This site poses a mixed chemical problem. The target, a Roadblock/LC7 domain from Dermatophilus congolensis, offers a surface where greasy and aromatic side chains sit among charged ones. A binder must cover the greasy parts without leaving charges unanswered. The binder here is a minibinder, a small protein of four helices joined by loops. All structures and binding outcomes below come from computer prediction; none was measured in a laboratory.

Target sequence: MTSLMHTGNVPAAETSEWDMETDTETVSKLEEIGTATLPILESLAERLPTLEGAMLCTADGYNLCALGLESYQVGRLAAMTSTMFSVSNGAIDAITSDDKEASPLEQVTLKSGDSQYMIYPIQHDQLGYLLMSMWAQEITLGEFLMEAKISARELTRLVQIEDL

Starting binder sequence: GRWKVFKKIIENRADEESEEAKERALEMLDQVLSALRDGSLSKEEALERIYDILERLIDSFPFDLRLIIGLKMKEVAEAIAKIRAARQ

Modelled complex:
Amino acid sequence: MTSLMHTGNVPAAETSEWDMETDTETVSKLEEIGTATLPILESLAERLPTLEGAMLCTADGYNLCALGLESYQVGRLAAMTSTMFSVSNGAIDAITSDDKEASPLEQVTLKSGDSQYMIYPIQHDQLGYLLMSMWAQEITLGEFLMEAKISARELTRLVQIEDL
Amino acid sequence: GRWKVFKKIIENRADEESEEAKERALEMLDQVLSALRDGSLSKEEALERIYDILERLIDSFPFDLRLIIGLKMKEVAEAIAKIRAARQ
């Protein structure tokens, strides 16, 4: 039996940041998402021979699933992805006119020599942004972005349409 | 928000050099959150203590965790500012 339900007005300001400490449903949901989304990253790897790895994490830096990383690297990259996304959103906000609302950040791309790293956000109705990061060699930005969009559509379908 | 997720991020890092700071931070956070739940602290007081805890311990963590902790501190500071603005 559940002991507590919302009624009427949404008390978001009172409950959103402090009642989550004991919410084991959120952690279990994140683990379910990681399990369900891993095949999408594996399909990306099959389509892109030069892909060196990929990861899905929450915007606050919790790893959901990953390819091409050892265990000790996963948490580190999730933290870096989260931070870069946050800072990049701040930069976009800073250059957006006061009388306009900024368009959502669509991707972050870093290029170093032949290496590219990309963050592509996926909107989750309850959890906010999930961040797909991917990195590859010897690929054009256009091709890399196209593959990111394909994977993001599959991820979006899974989390929004299948209510995962 | 999502304090359980934040705690999991900290807990999941295997870093012996920060293990003592990690244990201390988690214990102090649990004490503050418990005091908030039982009414011993107001929401503003709890947030202020959480900010102080993180500020004192942030330099004991590896760089990537310091970034996450910094983002959480910013979130806490913004929450405190909203509470104070609502009281005028």

On the target, Trp18, Met20, Val27, Leu30, Tyr62, Ala79 and Met80 supply greasy or aromatic surface. Asp23 and Asp60 bring negative charge, and Arg76 brings positive charge. Each mutant below is compared with the template, meaning the best design so far, which at first is the starting binder.

### G1M with K4L

Problem: Binder residue 1 is in the leading loop and residue 4 is in helix 1. Gly1 gains a long, greasy side chain as Met, while Lys4 loses its charge as Leu. Does more greasy character help here?

Solution: This mutant is a better predicted binder and becomes the template. Lys4 lies against the target's Asp23 and Val27; Leu4 keeps both, adds Thr24, and its backbone hydrogen-bonds to Asp23. Residue 1 only grazes the target's Glu17 before and after. The extra contact at residue 4 may help, but the two mutations arrive together, so neither can be credited yet.

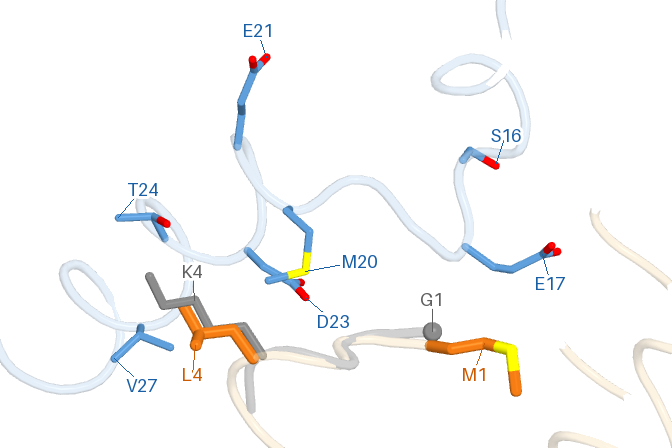
Close-up of G1M and K4L, with the old side chains gray, the new ones orange and target residues including Glu17, Asp23, Thr24 and Val27 blue. These views use one predicted model apiece and draw its polar contacts as dashes; the description keeps to bonds found in a majority of the models.

### R2Q

Problem: Arg2, in the binder's leading loop, becomes Gln. The side chain stays polar but loses its positive charge. Is polarity enough?

Solution: The R2Q mutant is expected to be a much weaker binder, so the template stays. Arg2 forms a salt bridge with the target's Asp60, and its side chain also hydrogen-bonds to the backbone of Leu127. Gln2 has no reliably predicted position. A neutral side chain cannot form that salt bridge, which probably accounts for much of the predicted loss.

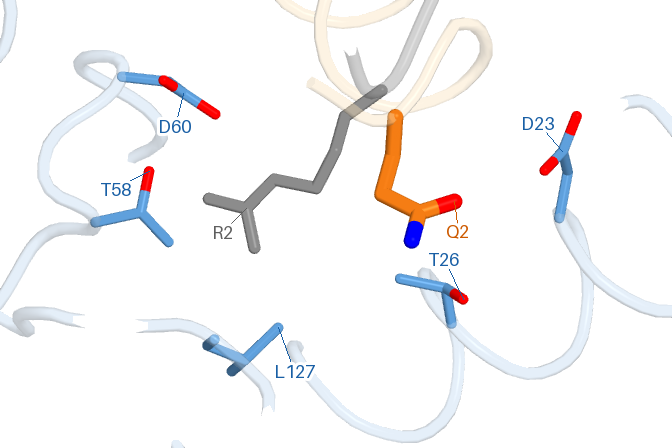
Close-up of R2Q beside the target's Asp60 and Leu127.

### L4K

Problem: This mutation returns residue 4 in helix 1 to Lys while leaving Met1 in place. Does the template depend on Leu4?

Solution: Predicted binding is about the same, and the template keeps Leu4. Lys4 still lies on the target's Asp23 and Val27 and keeps the backbone hydrogen bond to Asp23; only the Thr24 contact goes. A long Lys chain can offer both greasy length and a charge, which may be why it serves as well. The result also suggests that G1M accounts for most of the earlier predicted gain, although Met1's slight contact does not show how.

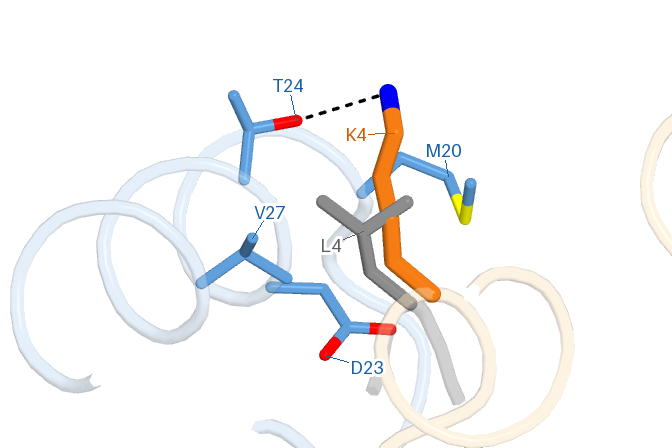
Close-up of L4K near the target's Met20, Asp23, Thr24 and Val27.

### I9T with R37K

Problem: In helix 1, greasy Ile9 becomes the smaller, more polar Thr. In helix 2, Arg37 becomes Lys, with its charge kept. Can the binder afford both?

Solution: This double mutant is a poorer predicted binder, and the template is unchanged. Ile9 sits snugly against the target's Gly61 and Tyr62, whereas Thr9 only grazes them. Lys37 loses Arg37's light touch on Met20, though Leu4 now reaches that residue. Lost greasy contact at residue 9 is a likely reason, but this mutant cannot separate the two mutations.

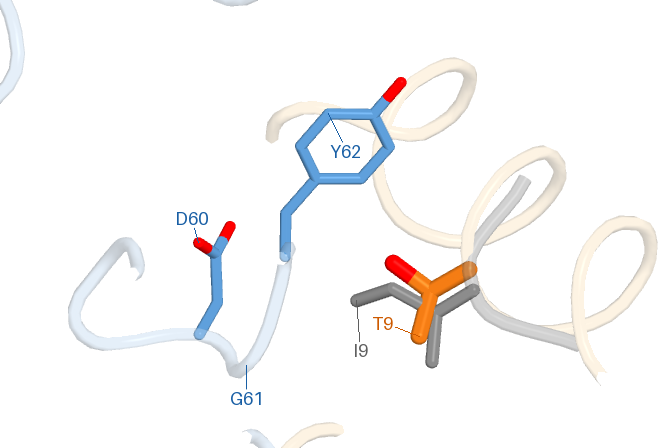
Close-up of I9T near the target's Asp60, Gly61 and Tyr62.

### L47A

Problem: Leu47, in helix 3, is cut back to Ala, leaving a much smaller greasy side chain. How much does its bulk matter?

Solution: Very little, by prediction: the mutant ranks level with the template, which is kept. Leu47 rests on the target's Trp18, and Ala47 has no lasting contact. Lys43 also loses a salt bridge with the target's Glu17. Met1, however, now lies against Trp18, and this replacement greasy contact may offset the losses.

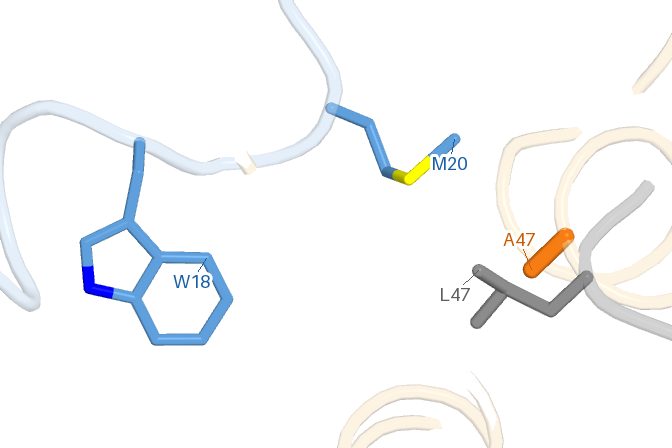
Close-up of L47A near the target's Trp18 and Met20.

### R2H with I50N

Problem: Arg2 in the leading loop becomes His, a ring that is often neutral. Ile50 in helix 3 becomes Asn, trading a greasy side chain for a polar one. Does the interface hold?

Solution: The mutant is expected to be a far weaker binder and is not carried forward. Arg2's salt bridge with the target's Asp60 and its bond to the Leu127 backbone are gone, as is Ile50's contact with Trp18. Neither new side chain is placed reliably. The losses cannot be divided between the mutations, but R2Q alone is similarly damaging, so the change at residue 2 could be enough.

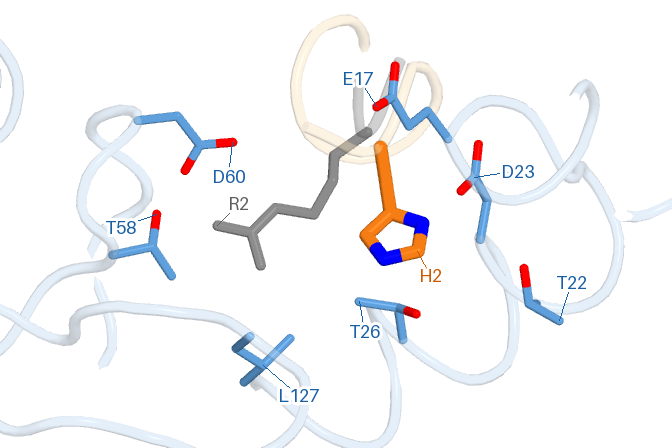
Close-up of R2H near the target's Asp23, Asp60 and Leu127.

### I9T

Problem: Here Ile9 in helix 1 becomes Thr with no other mutation. What does this position contribute by itself?

Solution: I9T alone is a poorer predicted binder, so the template keeps Ile9. Thr9 again merely brushes the target's Gly61 and Tyr62. Trp3 and Leu36 gain contact with Met20, but Leu33 and Ile50 leave Trp18, and Leu71 leaves Ser86. The smaller, more polar side chain probably covers Tyr62 less well, and the new contacts do not make up for it.

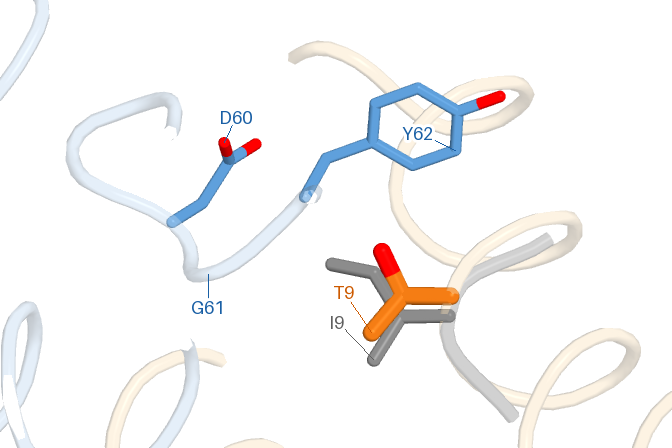
Close-up of I9T as a single mutation, with the target's Asp60, Gly61 and Tyr62.

### G39P

Problem: Gly39 lies in the loop between helices 2 and 3. Pro replaces the most flexible residue with a rigid one. What follows from stiffening this loop?

Solution: G39P is a far better predicted binder and becomes the template. Gly39 has no lasting contact, while Pro39 rests on the target's His6. Leu67 gains Ala79 and Leu71 gains Ser82, while Leu47 and Ile50 leave Trp18 and Leu71 leaves Ser86. With contacts both won and lost, they do not fully explain so large a gain; a loop held closer to its bound shape is one possible reason.

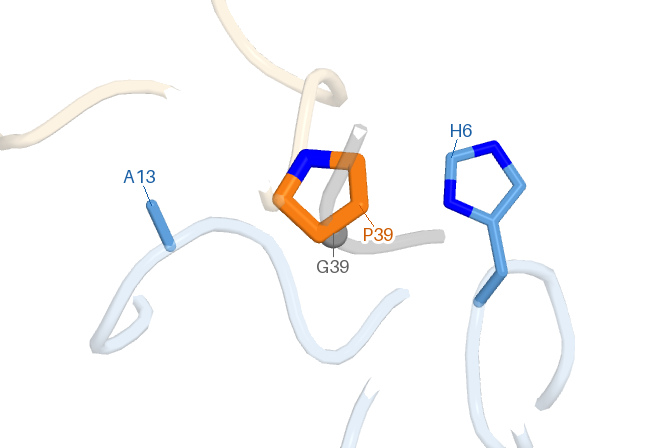
Close-up of G39P near the target's His6 and Ala13.

### L67H with I68K

Problem: Two neighbouring greasy residues in helix 4 turn polar: Leu67 becomes His and Ile68 becomes Lys. Will this part of the target accept them?

Solution: The mutant is expected to be a much weaker binder, and the template stands. Leu67 covers the target's Ala79, Met80 and Thr83, and Ile68 also lies on Ala79. Neither replacement has a dependable position. Polar and charged groups are poor partners for a largely greasy patch, which likely explains the result, though the two mutations are not separated.

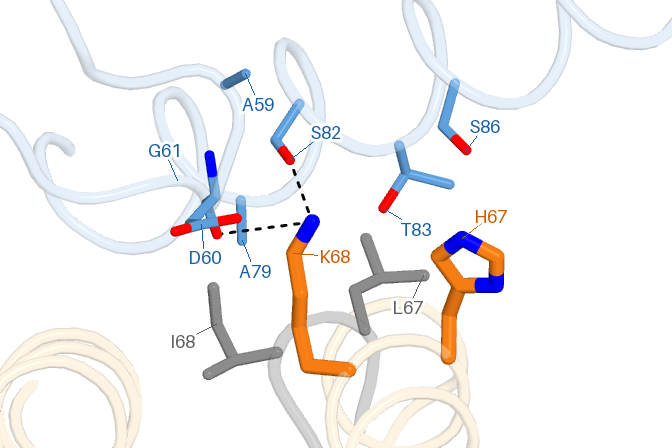
Close-up of L67H and I68K near the target's Ala79, Thr83 and Ser86.

### V5F

Problem: Val5, in helix 1, becomes Phe. The residue stays greasy but gains a bulky aromatic ring. Is there room for it?

Solution: V5F is a poorer predicted binder, so Val5 stays in the template. Val5 rests on the target's Tyr62; Phe5 instead touches Thr26, Leu30, Asp60 and Leu127. The binder shifts, and the backbone hydrogen bonds from Trp3 and Leu4 to Asp23 disappear, although Lys7 gains a salt bridge there. The ring's size probably disturbs the fit of helix 1.

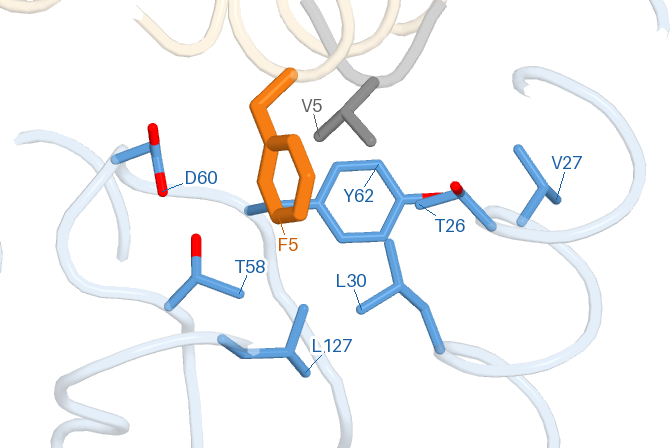
Close-up of V5F near the target's Leu30, Asp60, Tyr62 and Leu127.

### R13K with E16Y

Problem: Both mutations fall in the loop between helices 1 and 2. Arg13 becomes Lys, keeping its charge, and Glu16 becomes Tyr, exchanging a negative charge for an aromatic ring. What changes nearby?

Solution: This mutant is expected to be a stronger binder and becomes the template. Residue 13 has no lasting contact before or after. Glu16 lies on the target's Tyr72, but Tyr16 does not; the neighbouring Asp15 takes over that contact and forms a salt bridge with Arg76. Leu41's backbone also hydrogen-bonds to Ser16, while Pro39 leaves His6. The new pairing of opposite charges may help, but neither mutation earns sole credit.

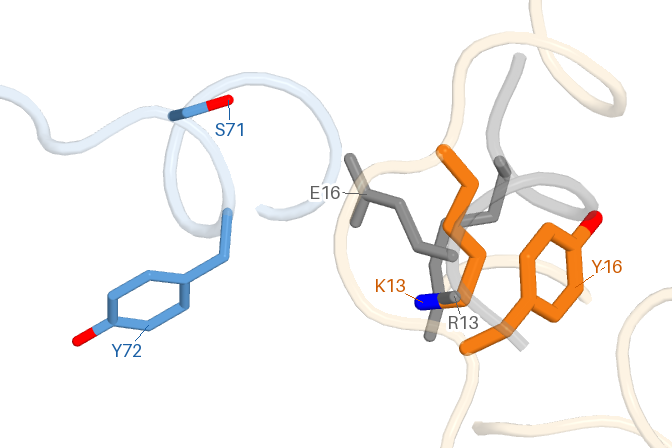
Close-up of R13K and E16Y near the target's Ser71 and Tyr72.

### V5I with I9T

Problem: In helix 1, Val5 becomes the slightly larger Ile while Ile9 becomes Thr. Can added greasy bulk at one position balance its loss at the other?

Solution: Not by prediction: the mutant is a poorer binder than the template, which remains. Ile5 keeps the target's Tyr62 and adds Leu30, but Thr9 barely meets Tyr62 and loses Gly61. The pose shifts, and Lys8 also leaves Tyr62. The weaker cover at residue 9 fits the result of I9T alone, so V5I itself remains unjudged.

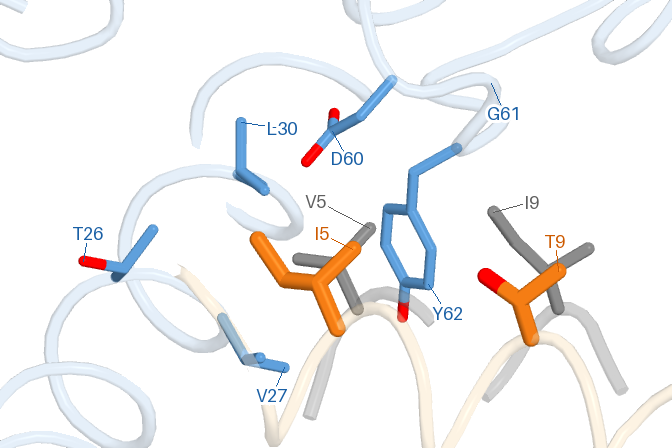
Close-up of V5I and I9T near the target's Leu30, Gly61 and Tyr62.

### R2G with L41F

Problem: Arg2 becomes Gly, which has no side chain to reach with. Leu41, in the loop between helices 2 and 3, becomes the aromatic Phe. What remains of the contacts?

Solution: Much weaker binding is expected, and the template is retained. Gly2 loses the target's Asp60 and Leu127 and only skims Asp23. Leu41's backbone hydrogen bond to Ser16 is absent with Phe41, and the shifted binder also loses Leu33's contact with Trp18. The missing charge at residue 2 is a probable cause, but L41F may contribute.

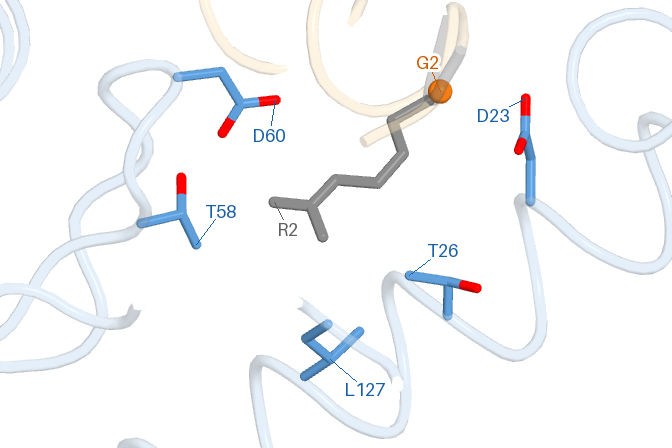
Close-up of R2G near the target's Asp23, Asp60 and Leu127.

### R2K with R37Q

Problem: Arg2 becomes Lys, so the positive charge survives. Arg37 in helix 2 becomes neutral Gln. Is charge at residue 2 sufficient?

Solution: The mutant is a far poorer predicted binder, leaving the template in place. Lys2 keeps the salt bridge with the target's Asp60 and touches Thr26, but the bond to the Leu127 backbone is lost. Gln37 gives up Arg37's contact with Trp18, and the binder's Glu75 comes near Asp60, where like charges repel. Charge at residue 2 may not be enough, though R37Q clouds that reading.

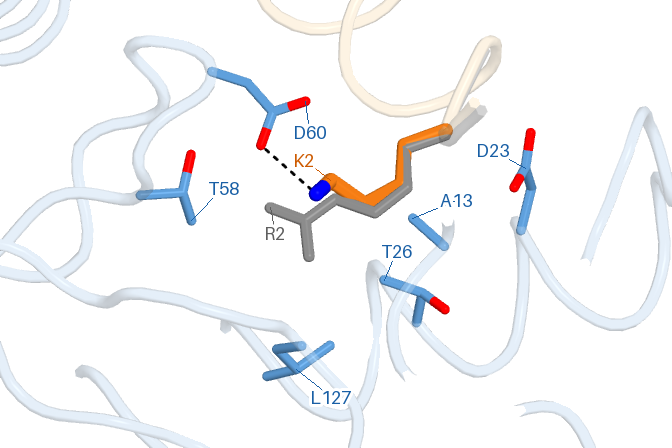
Close-up of R2K near the target's Thr26, Asp60 and Leu127.

### R2L with D64Y

Problem: Arg2 becomes greasy Leu, and Asp64 in helix 4 becomes Tyr, giving up a negative charge for a ring. Can greasy contact stand in for charge?

Solution: This mutant is expected to bind far more weakly, so the template does not change. Leu2 touches the target's Thr26 but cannot pair with Asp60 or keep the Leu127 bond. Tyr64 still lies on Arg76, without Asp64's opposite charge. The pose shifts, and Glu75 again nears Asp60. Loss of charge pairing is a reasonable explanation, with the shares of the two mutations unknown.

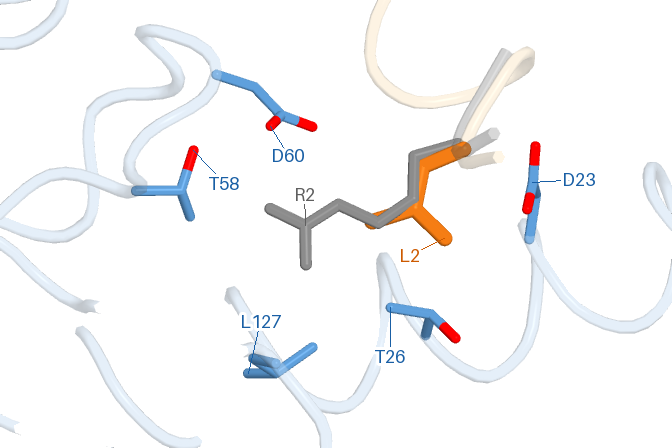
Close-up of R2L near the target's Thr26, Asp60 and Leu127.

### V5F in the current template

Problem: Val5 in helix 1 becomes Phe again, now alongside Pro39, Lys13 and Tyr16. Does the new background make room for the ring?

Solution: V5F is once more a poorer predicted binder, and Val5 is kept. Phe5 holds the target's Tyr62 this time and adds Leu30, Thr58, Asp60 and Leu127. Even so, the pose shifts and the backbone bonds from Trp3 and Leu4 to Asp23 vanish. Extra greasy contact does not seem to repay the disturbance caused by the larger side chain.

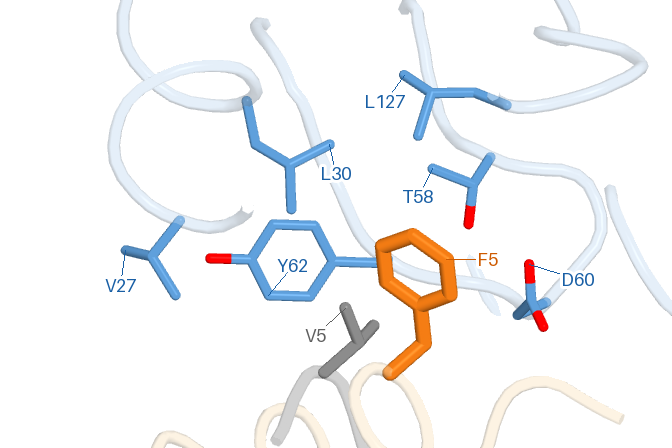
Close-up of V5F in the later template, near the target's Leu30, Thr58, Asp60 and Tyr62.

### I9T with K74Q

Problem: Ile9 in helix 1 becomes Thr, and Lys74 in helix 4 becomes neutral Gln. Could a change in helix 4 make Thr9 acceptable?

Solution: The mutant is a poorer predicted binder, so the template is unchanged. Gln74 turns a light touch on the target's Ser86 into a hydrogen bond, yet Thr9 again only grazes Gly61 and Tyr62. Leu41's backbone bond to Ser16 is also lost. Weak greasy cover at residue 9 remains the likeliest reason; K74Q is not tested alone.

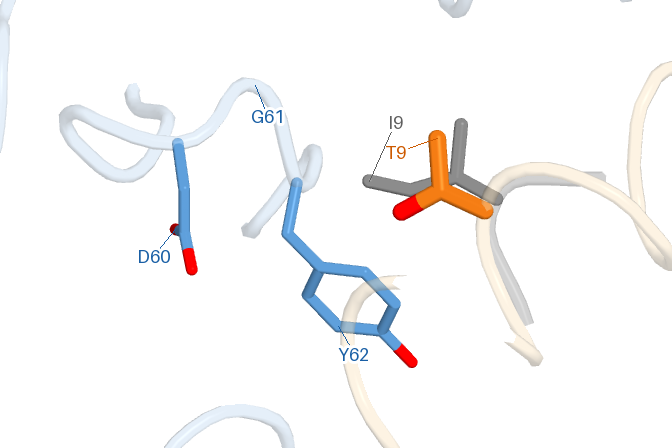
Close-up of I9T, made together with K74Q, near the target's Asp60, Gly61 and Tyr62.

### The final design

The best design is the R13K and E16Y mutant, which also carries G1M, K4L and G39P. It is expected to be a far stronger binder than the starting design.

Final binder sequence: MRWLVFKKIIENKADYESEEAKERALEMLDQVLSALRDPSLSKEEALERIYDILERLIDSFPFDLRLIIGLKMKEVAEAIAKIRAARQ

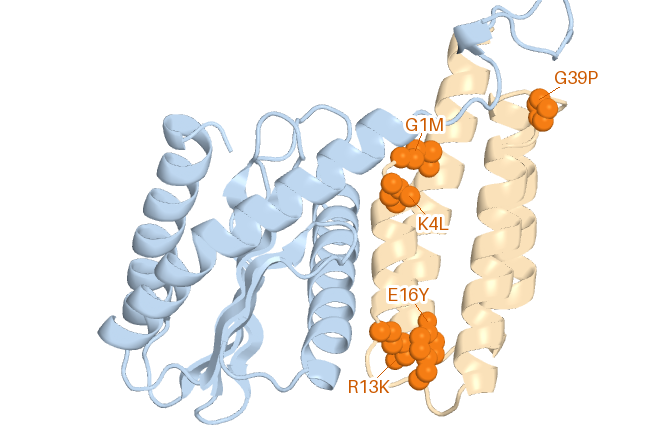
The whole final complex, with the target pale blue, the binder pale orange and the side chains that differ from the start shown as orange spheres.

### What this target wants from a binder

The predictions favor Arg at binder residue 2, facing the target's Asp60 and the Leu127 backbone. Every replacement tried there ranks far lower, though only Gln is tested alone. Lys keeps the charge and still falls short, in company with R37Q.

Helix 1 needs a well-sized greasy side chain at residue 9 against Gly61 and Tyr62: Ile is favored over Thr. At residue 5, compact Val is favored over bulky Phe, while Ile is unresolved. Residue 4 accepts Leu or Lys about equally.

In helix 4, Leu67 and Ile68 suit the greasy area around Ala79 and Met80. Avoid making both polar; which one matters more is unknown. Trp3, Leu33 and Leu36 cover Trp18 in the final model and are sensible to keep, though none is tested. Leu47 looks dispensable, at least in the template where Ala was tried.

Loops matter too. Pro39 is strongly favored over Gly, for reasons the contacts only partly show. Lys13 and Tyr16 are favored as a pair, perhaps because Asp15 then meets Arg76. In short, match the charges, cover the greasy surface with side chains that fit, and be wary of bulk that shifts helix 1.